# Editing a minibinder against adenylyl-sulfate kinase

The target, adenylyl-sulfate kinase: MMTSANVTWHEGAVGRMERWQSLGARGATLWFTGLPASGKSTVAAAVEARLVRDGRAAYRLDGDNLRHGVCGDLGFSPADREENVRRTAEVARLLADAGTIAIVSVVSPFAAGRAAARALHERDGLQFVEIFVNTPVEECIRRDPKGLYKRARAGELQGMTGVDAPYEAPVDPDVELTFGCDVGEAVERVLSALDPAPAAVRGTQPAR

The starting binder: MQDLLEKLMKIVEKEDLNEDQAAGLFGEMLGEYMDERGYDEDWFVENANLITAVYMDFMYYREYVKAHR

The predicted pose of the binder on its target:
């Protein structure tokens, strides 16, 4: 990680609470983690659509779009995957601070990276909701060409391999979505975890 | 499993697959790879971490290639 020695933190004239109150907003990050093709992007997109339809500012951070810009210098090495997670958390924090629901859907395979993203938000007083889309790898592949997975117990892997786990499942996620969960039910569970937005201020503080 | 990964990587260099299509391709080619070698569900379970690691490498590579077209 590289930091600029010439950058000084500067407090803006408009504070977070003033901005949120004026907009009727409350920022947060919804952080979807899970294996590739677990369904996390599907649920994340549905949550975004629902929040926008309900008039709440929401923005989904798309990994492909981030690689075109903010993460355009990153490859696909394990180190680059973790740097991608770190940068995404920083972008999400800025969106949340501005009053937007940042919606992140990334594998984020290591507990340490997710913990750092949470700490980044919570130290700044921002809500961070970790959603584990718990779809086992055999279901993520979306195919069972020889009946192999039908006889294997879903999501149940037995024996010790001695190989380090390539994905460290969250131990205590804020929301856990099991395979087969209805998307509508998943959306409701995620939305239930969000703090409600304050009432909007229409140009001036209302007289009470 | 390196030879399987290399074949998969070559395909996504030529084909613009979405996430679901790429996952399906992986499953199909893994099944063929297992059939050719006589691997069964016990092998899958014993090698689940390796299979997951290769799957993740493939899906991250797909993402990388898609972003840099």

All structures and outcomes here are computed predictions, unconfirmed by experiment.

## E41A

Glu41, on the binder's third helix, rests against target Leu148 and Arg151. Cutting it to alanine gives a far poorer predicted binder, so the starting design remains the parent, the best design so far. The variant has no reliable pose, but alanine is probably too short to cover that patch.

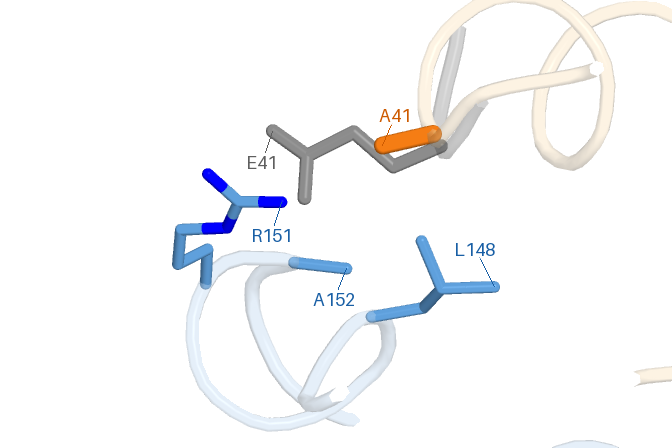
E41A on the parent's pose, with the old side chain gray, the new one orange, and target Leu148 and Arg151 blue. Each close-up shows one of several predicted models, with close polar atoms joined by dashes; only those that persist from model to model count as bonds in the text.

## D57N and E63I

Binder Asp57 and Glu63 form salt bridges with target Arg81 and Arg67, respectively. With both acids replaced, predicted affinity is much lower.

Asn57 still hydrogen-bonds to target Arg81 and Ile63 lies against Arg67, but neither offsets an arginine's charge. Losing the Arg81 pairing may be the cost, although neither edit is tested alone.

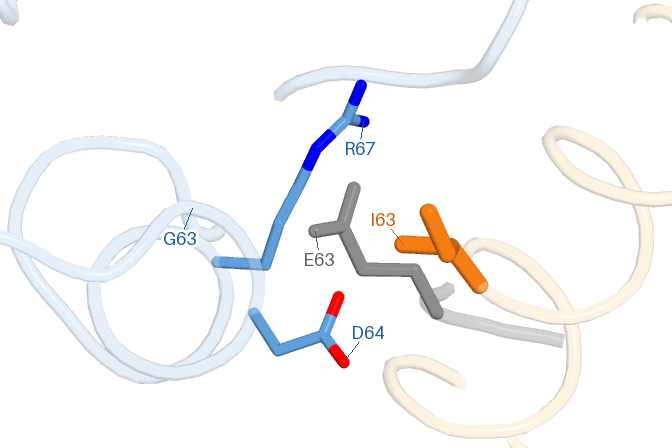
E63I beside target Asp64 and Arg67.

## D20E, L30K and E46I

Binder Asp20 pairs with target Arg142, Leu30 grazes target Ile141, and Glu46 has no consistent partner. This variant is a far poorer predicted binder and cannot be placed confidently. A longer acid might misalign the salt bridge, or lysine might disturb a hydrophobic spot.

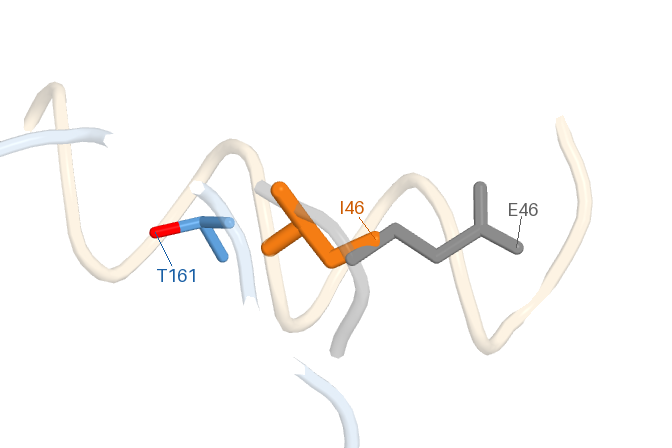
E46I on the parent's pose, near target Thr161.

## E19I, Y60W and H68Y

Binder Glu19 touches target Ala37, Tyr60 lies against target Arg81 and Val107, and His68 hydrogen-bonds to the target backbone at Gly72. Predicted affinity falls sharply, and no dependable pose emerges. Tryptophan may be too bulky here, but either other edit could be responsible.

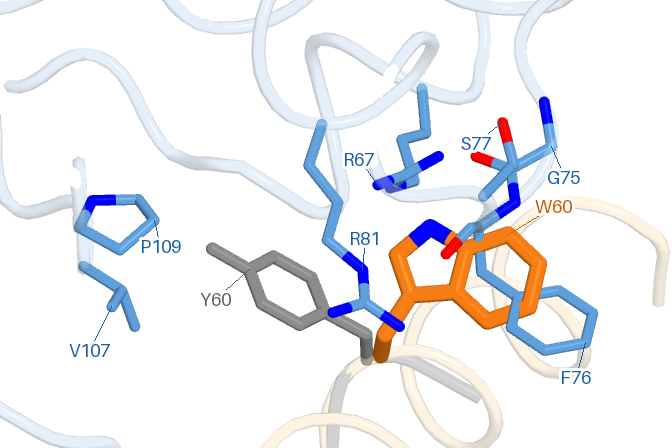
Y60W on the parent's pose, among target Phe76, Arg81 and Val107.

## D35E and Y60E

These edits lengthen binder Asp35, which pairs with target Lys146, and remove the ring that meets target Arg81 and Val107. The result is a much poorer predicted binder with an uncertain placement. Glutamate could complement the arginine, but probably cannot replace a broad aromatic surface.

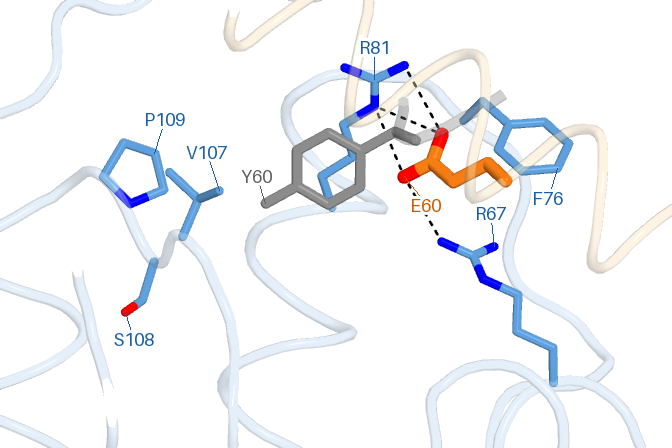
Y60E near target Phe76, Arg81 and Val107.

## D20E, E41T and N49V

In the parent, Asp20 meets target Arg142, Glu41 meets target Leu148 and Arg151, and Asn49 sits against target Val163 and Pro166. Predicted affinity is far lower after the edits, with no trustworthy pose. Threonine and valine both branch close to the backbone, which may strain the binder's third helix.

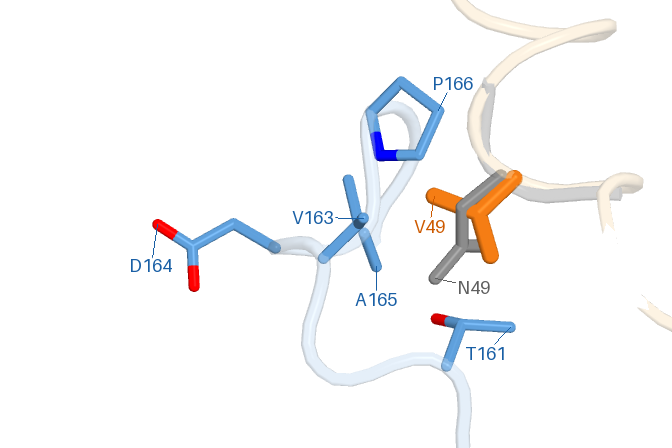
N49V on the parent's pose, beside target Val163 and Pro166.

## N49Y and A67S

Binder Asn49, against target Val163 and Pro166, gains a ring, while Ala67, against target Arg67, gains a hydroxyl. Together they make a far poorer predicted binder whose position is unresolved. Tyrosine may not fit where the compact amide did, though serine could contribute.

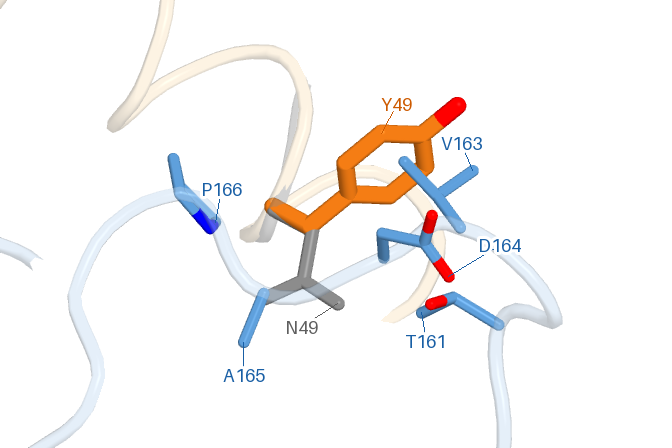
N49Y on the parent's pose, beside target Val163 and Pro166.

## D20G and A53S

Binder Asp20 makes the salt bridge to target Arg142, and Ala53 touches target Pro166. Predicted affinity drops a long way, leaving no reliable contacts to inspect. Glycine may loosen the binder's second helix, or serine may suit the nonpolar proline ring less well than alanine.

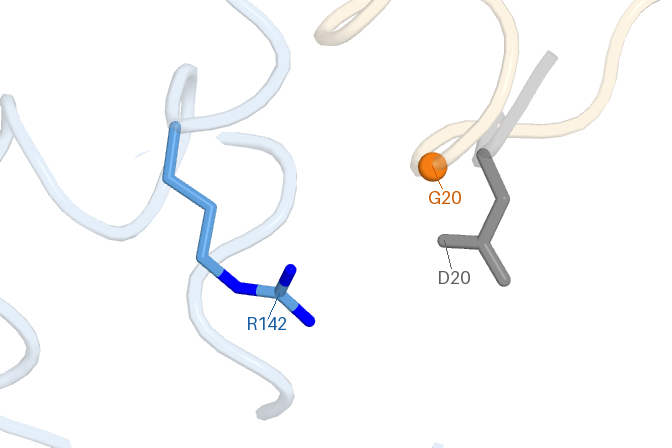
D20G next to target Arg142.

## E63L, Y64N and K66E

Binder Glu63 pairs with target Arg67 but also sits near the target's acidic Asp64, which binder Lys66 touches. Binder Tyr64 covers target Gly75 and Phe76. Predicted affinity is about the same, and the starting design stays the parent.

Leu63 now contacts target Asp64, Asn64 still reaches target Phe76, and Glu66 only brushes target His68. The Arg67 salt bridge seems dispensable, although gains and losses may be cancelling.

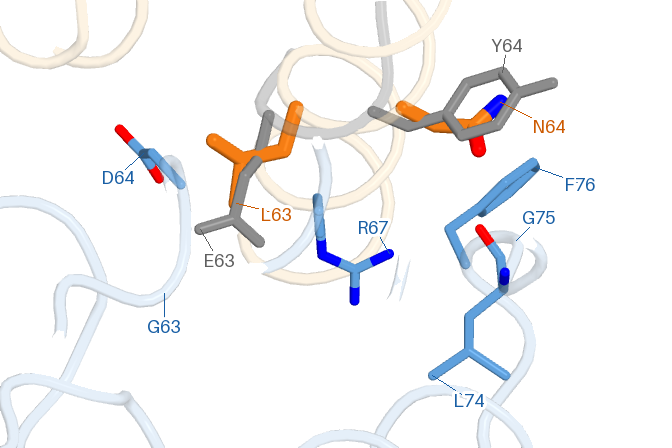
Y64N and E63L with target Asp64, Arg67, Gly75 and Phe76.

## K66S

Binder Lys66, which leans on target Asp64, now changes alone. The variant is a better predicted binder and becomes the parent.

Ser66 makes no lasting contact with the target, so new contacts do not explain the gain. Lysine formed no salt bridge here, and confining its long, flexible chain may have cost more than it returned.

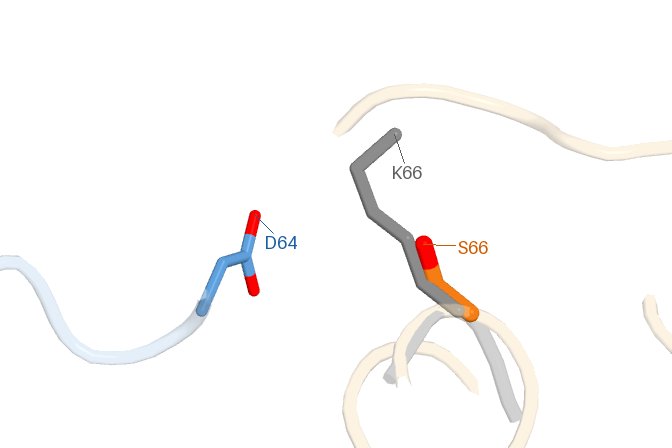
K66S near target Asp64.

## A23F

Ala23, on the binder's second helix, lightly touches target Ala37, Cys140 and Ile141. With phenylalanine there, predicted affinity is much lower.

The ring reaches target Ala37, Glu139, Cys140 and Arg142. However, binder Phe44 loses target Glu138, and binder Tyr55 loses target Ile141. The added bulk seems to wedge apart existing packing.

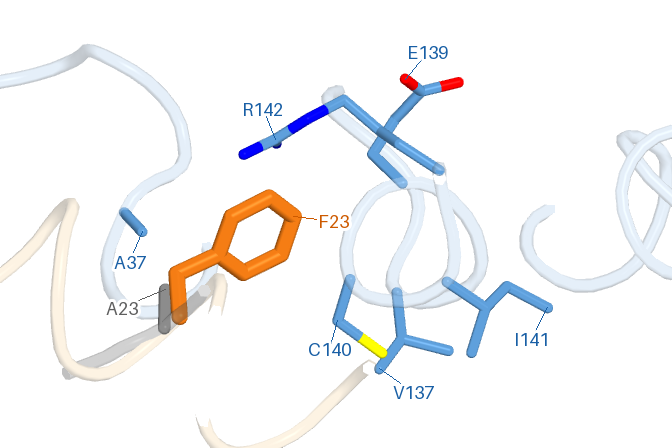
A23F among target Ala37, Glu139, Cys140 and Arg142.

## D42E and A48E

Neither Asp42 nor Ala48 holds a steady target contact in the current parent. Predicted affinity is higher with glutamate at both, and the edits join K66S in the parent.

Glu42 stays free of the target, while Glu48 reaches target Val137 despite the like charge of nearby Glu138. That extra reach plausibly helps, but the pair shares the credit.

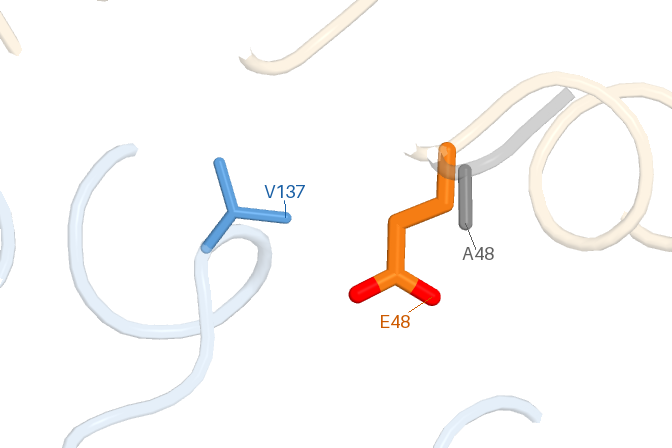
A48E beside target Val137.

## Q2E, L8A and E63D

Gln2 and Leu8, on the binder's first helix, have no regular target partners. Binder Glu63 still bridges to target Arg67, close to target Asp64. The edits yield a better predicted binder, and all three carry forward.

Asp63 only skims those two residues, and binder Asp20 loses its salt bridge to target Arg142. A shorter acid may ease repulsion from target Asp64, or the first-helix edits may act indirectly.

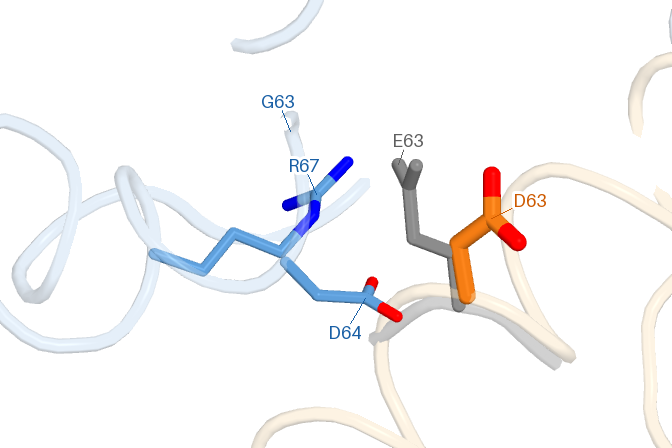
E63D near target Asp64 and Arg67.

## D20L, G27N and D57N

Binder Asp20 now just grazes target Ala37 and Arg142, as Gly27 does target Ile141 and Arg143. Binder Asp57 retains its salt bridge to target Arg81. Predicted affinity is far lower for this variant, and its pose is uncertain. Both variants containing D57N fare badly, which suggests that the charge matters without isolating it.

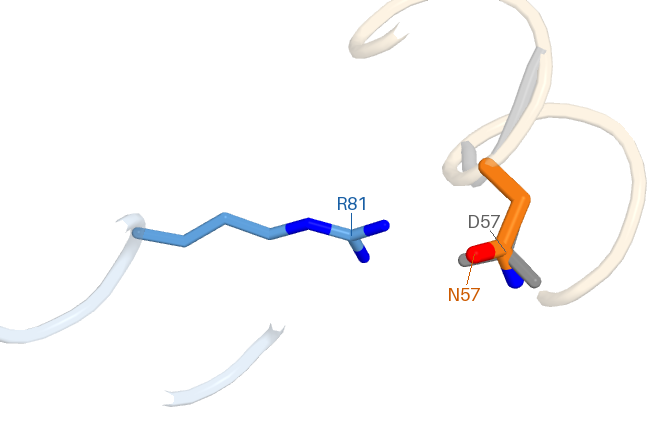
D57N on the parent's pose, beside target Arg81.

## G31I, Y60D and A67Q

Binder Gly31 brushes target Arg143, Tyr60 lies on target Arg81 and Val107, and Ala67 meets target Arg67. This combination is a poorer predicted binder.

Ile31 settles against target Arg143, Asp60 touches target Phe76 and salt-bridges to Arg81, and Gln67 hydrogen-bonds to target Asp64. Yet position 60 gives up target Val107, binder Phe44 loses target Ile141, and binder Tyr64 loses target Gly75. The new polar links probably fail to repay the lost aromatic packing.

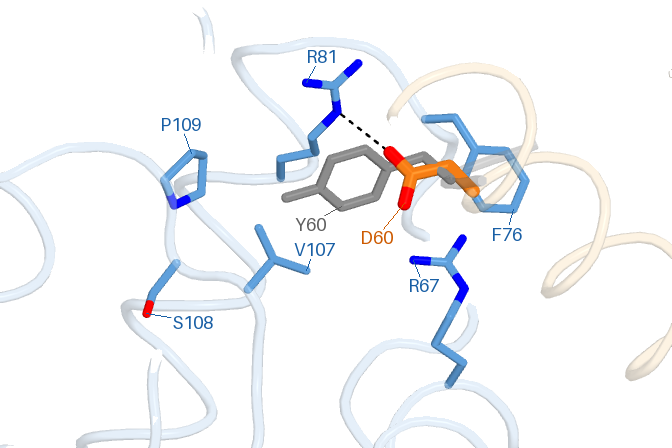
Y60D among target Phe76, Arg81 and Val107.

## Y64K

Lysine replaces the binder ring that covers target Gly75 and Phe76, and predicted affinity is lower. Lys64 contacts target Leu74 and Gly75 but leaves Phe76. That contact may be what counts, since asparagine kept it in the earlier, roughly neutral variant.

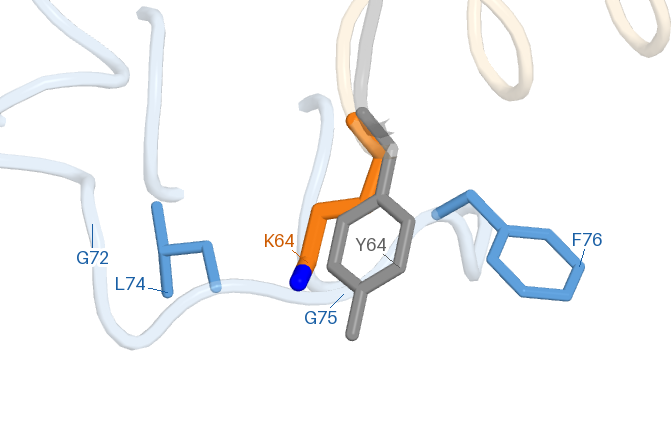
Y64K with target Leu74, Gly75 and Phe76.

## E19A

Binder Glu19 rests on target Ala37 and hydrogen-bonds to its backbone. Alanine here makes a far poorer predicted binder, with no convincing pose. A methyl group cannot accept a hydrogen bond, so the edit probably removes an anchor on this target loop.

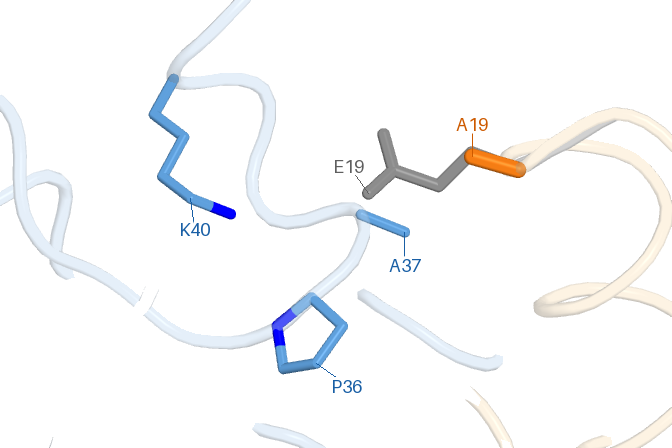
E19A on the parent's pose, near target Pro36, Ala37 and Lys40.

## G31D

Binder Gly31 makes only glancing contact with target Arg143. With aspartate in its place, predicted affinity is much lower.

Asp31 finds no steady partner despite the nearby arginine, and the binder shifts. Its Glu41 loses target Leu148, and its Phe44 loses target Ile141 and Tyr149. Glycine may allow a close approach, since the G31I variant also separated Phe44 from Ile141.

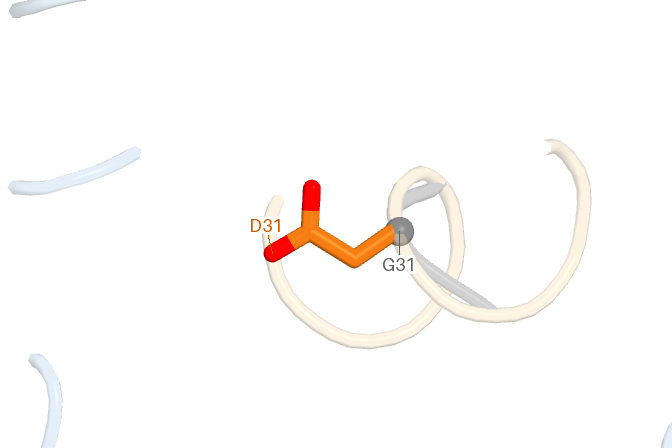
G31D with the parent overlaid on the variant's pose and no target residue close enough to draw.

## The final design and what the predictions favor

The best design combines Q2E, L8A, D42E, A48E, E63D and K66S. It is a far better predicted binder than the start, with a confidently modelled interface.

Its sequence: MEDLLEKAMKIVEKEDLNEDQAAGLFGEMLGEYMDERGYDEEWFVENENLITAVYMDFMYYRDYVSAHR

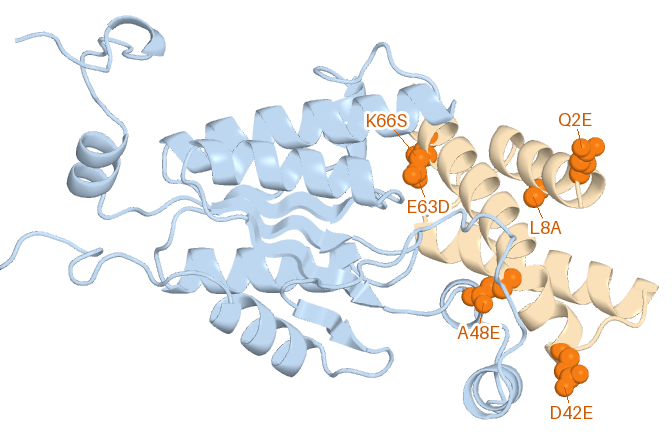
The final complex, with the target pale blue, the binder pale orange and the changed side chains as orange spheres.

The predictions favor a third helix that lays aromatic and other nonpolar side chains across the target. Binder Phe44 and Tyr55 share target Val137 and Ile141, while Tyr55, Met56 and Met59 gather around target Pro36. Binder Tyr60 covers target Arg81 and Val107, and Tyr61 and Tyr64 meet target Phe76. Around target Pro166, the binder keeps compact Asn49, Thr52 and Ala53.

Acids are favored at particular sites. Single edits support binder Glu19 at target Ala37 and Glu41 at target Leu148. Combined edits point less firmly to Asp57 at target Arg81 and to Glu48, which pairs with target Arg153 in the final model.

Elsewhere the predictions prefer small binder residues: alanine at 23, glycine at 31, serine at 66 and possibly aspartate at 63. They disfavor adding bulk where the second helix approaches the target, and trading interface rings for charges, even when a new salt bridge forms.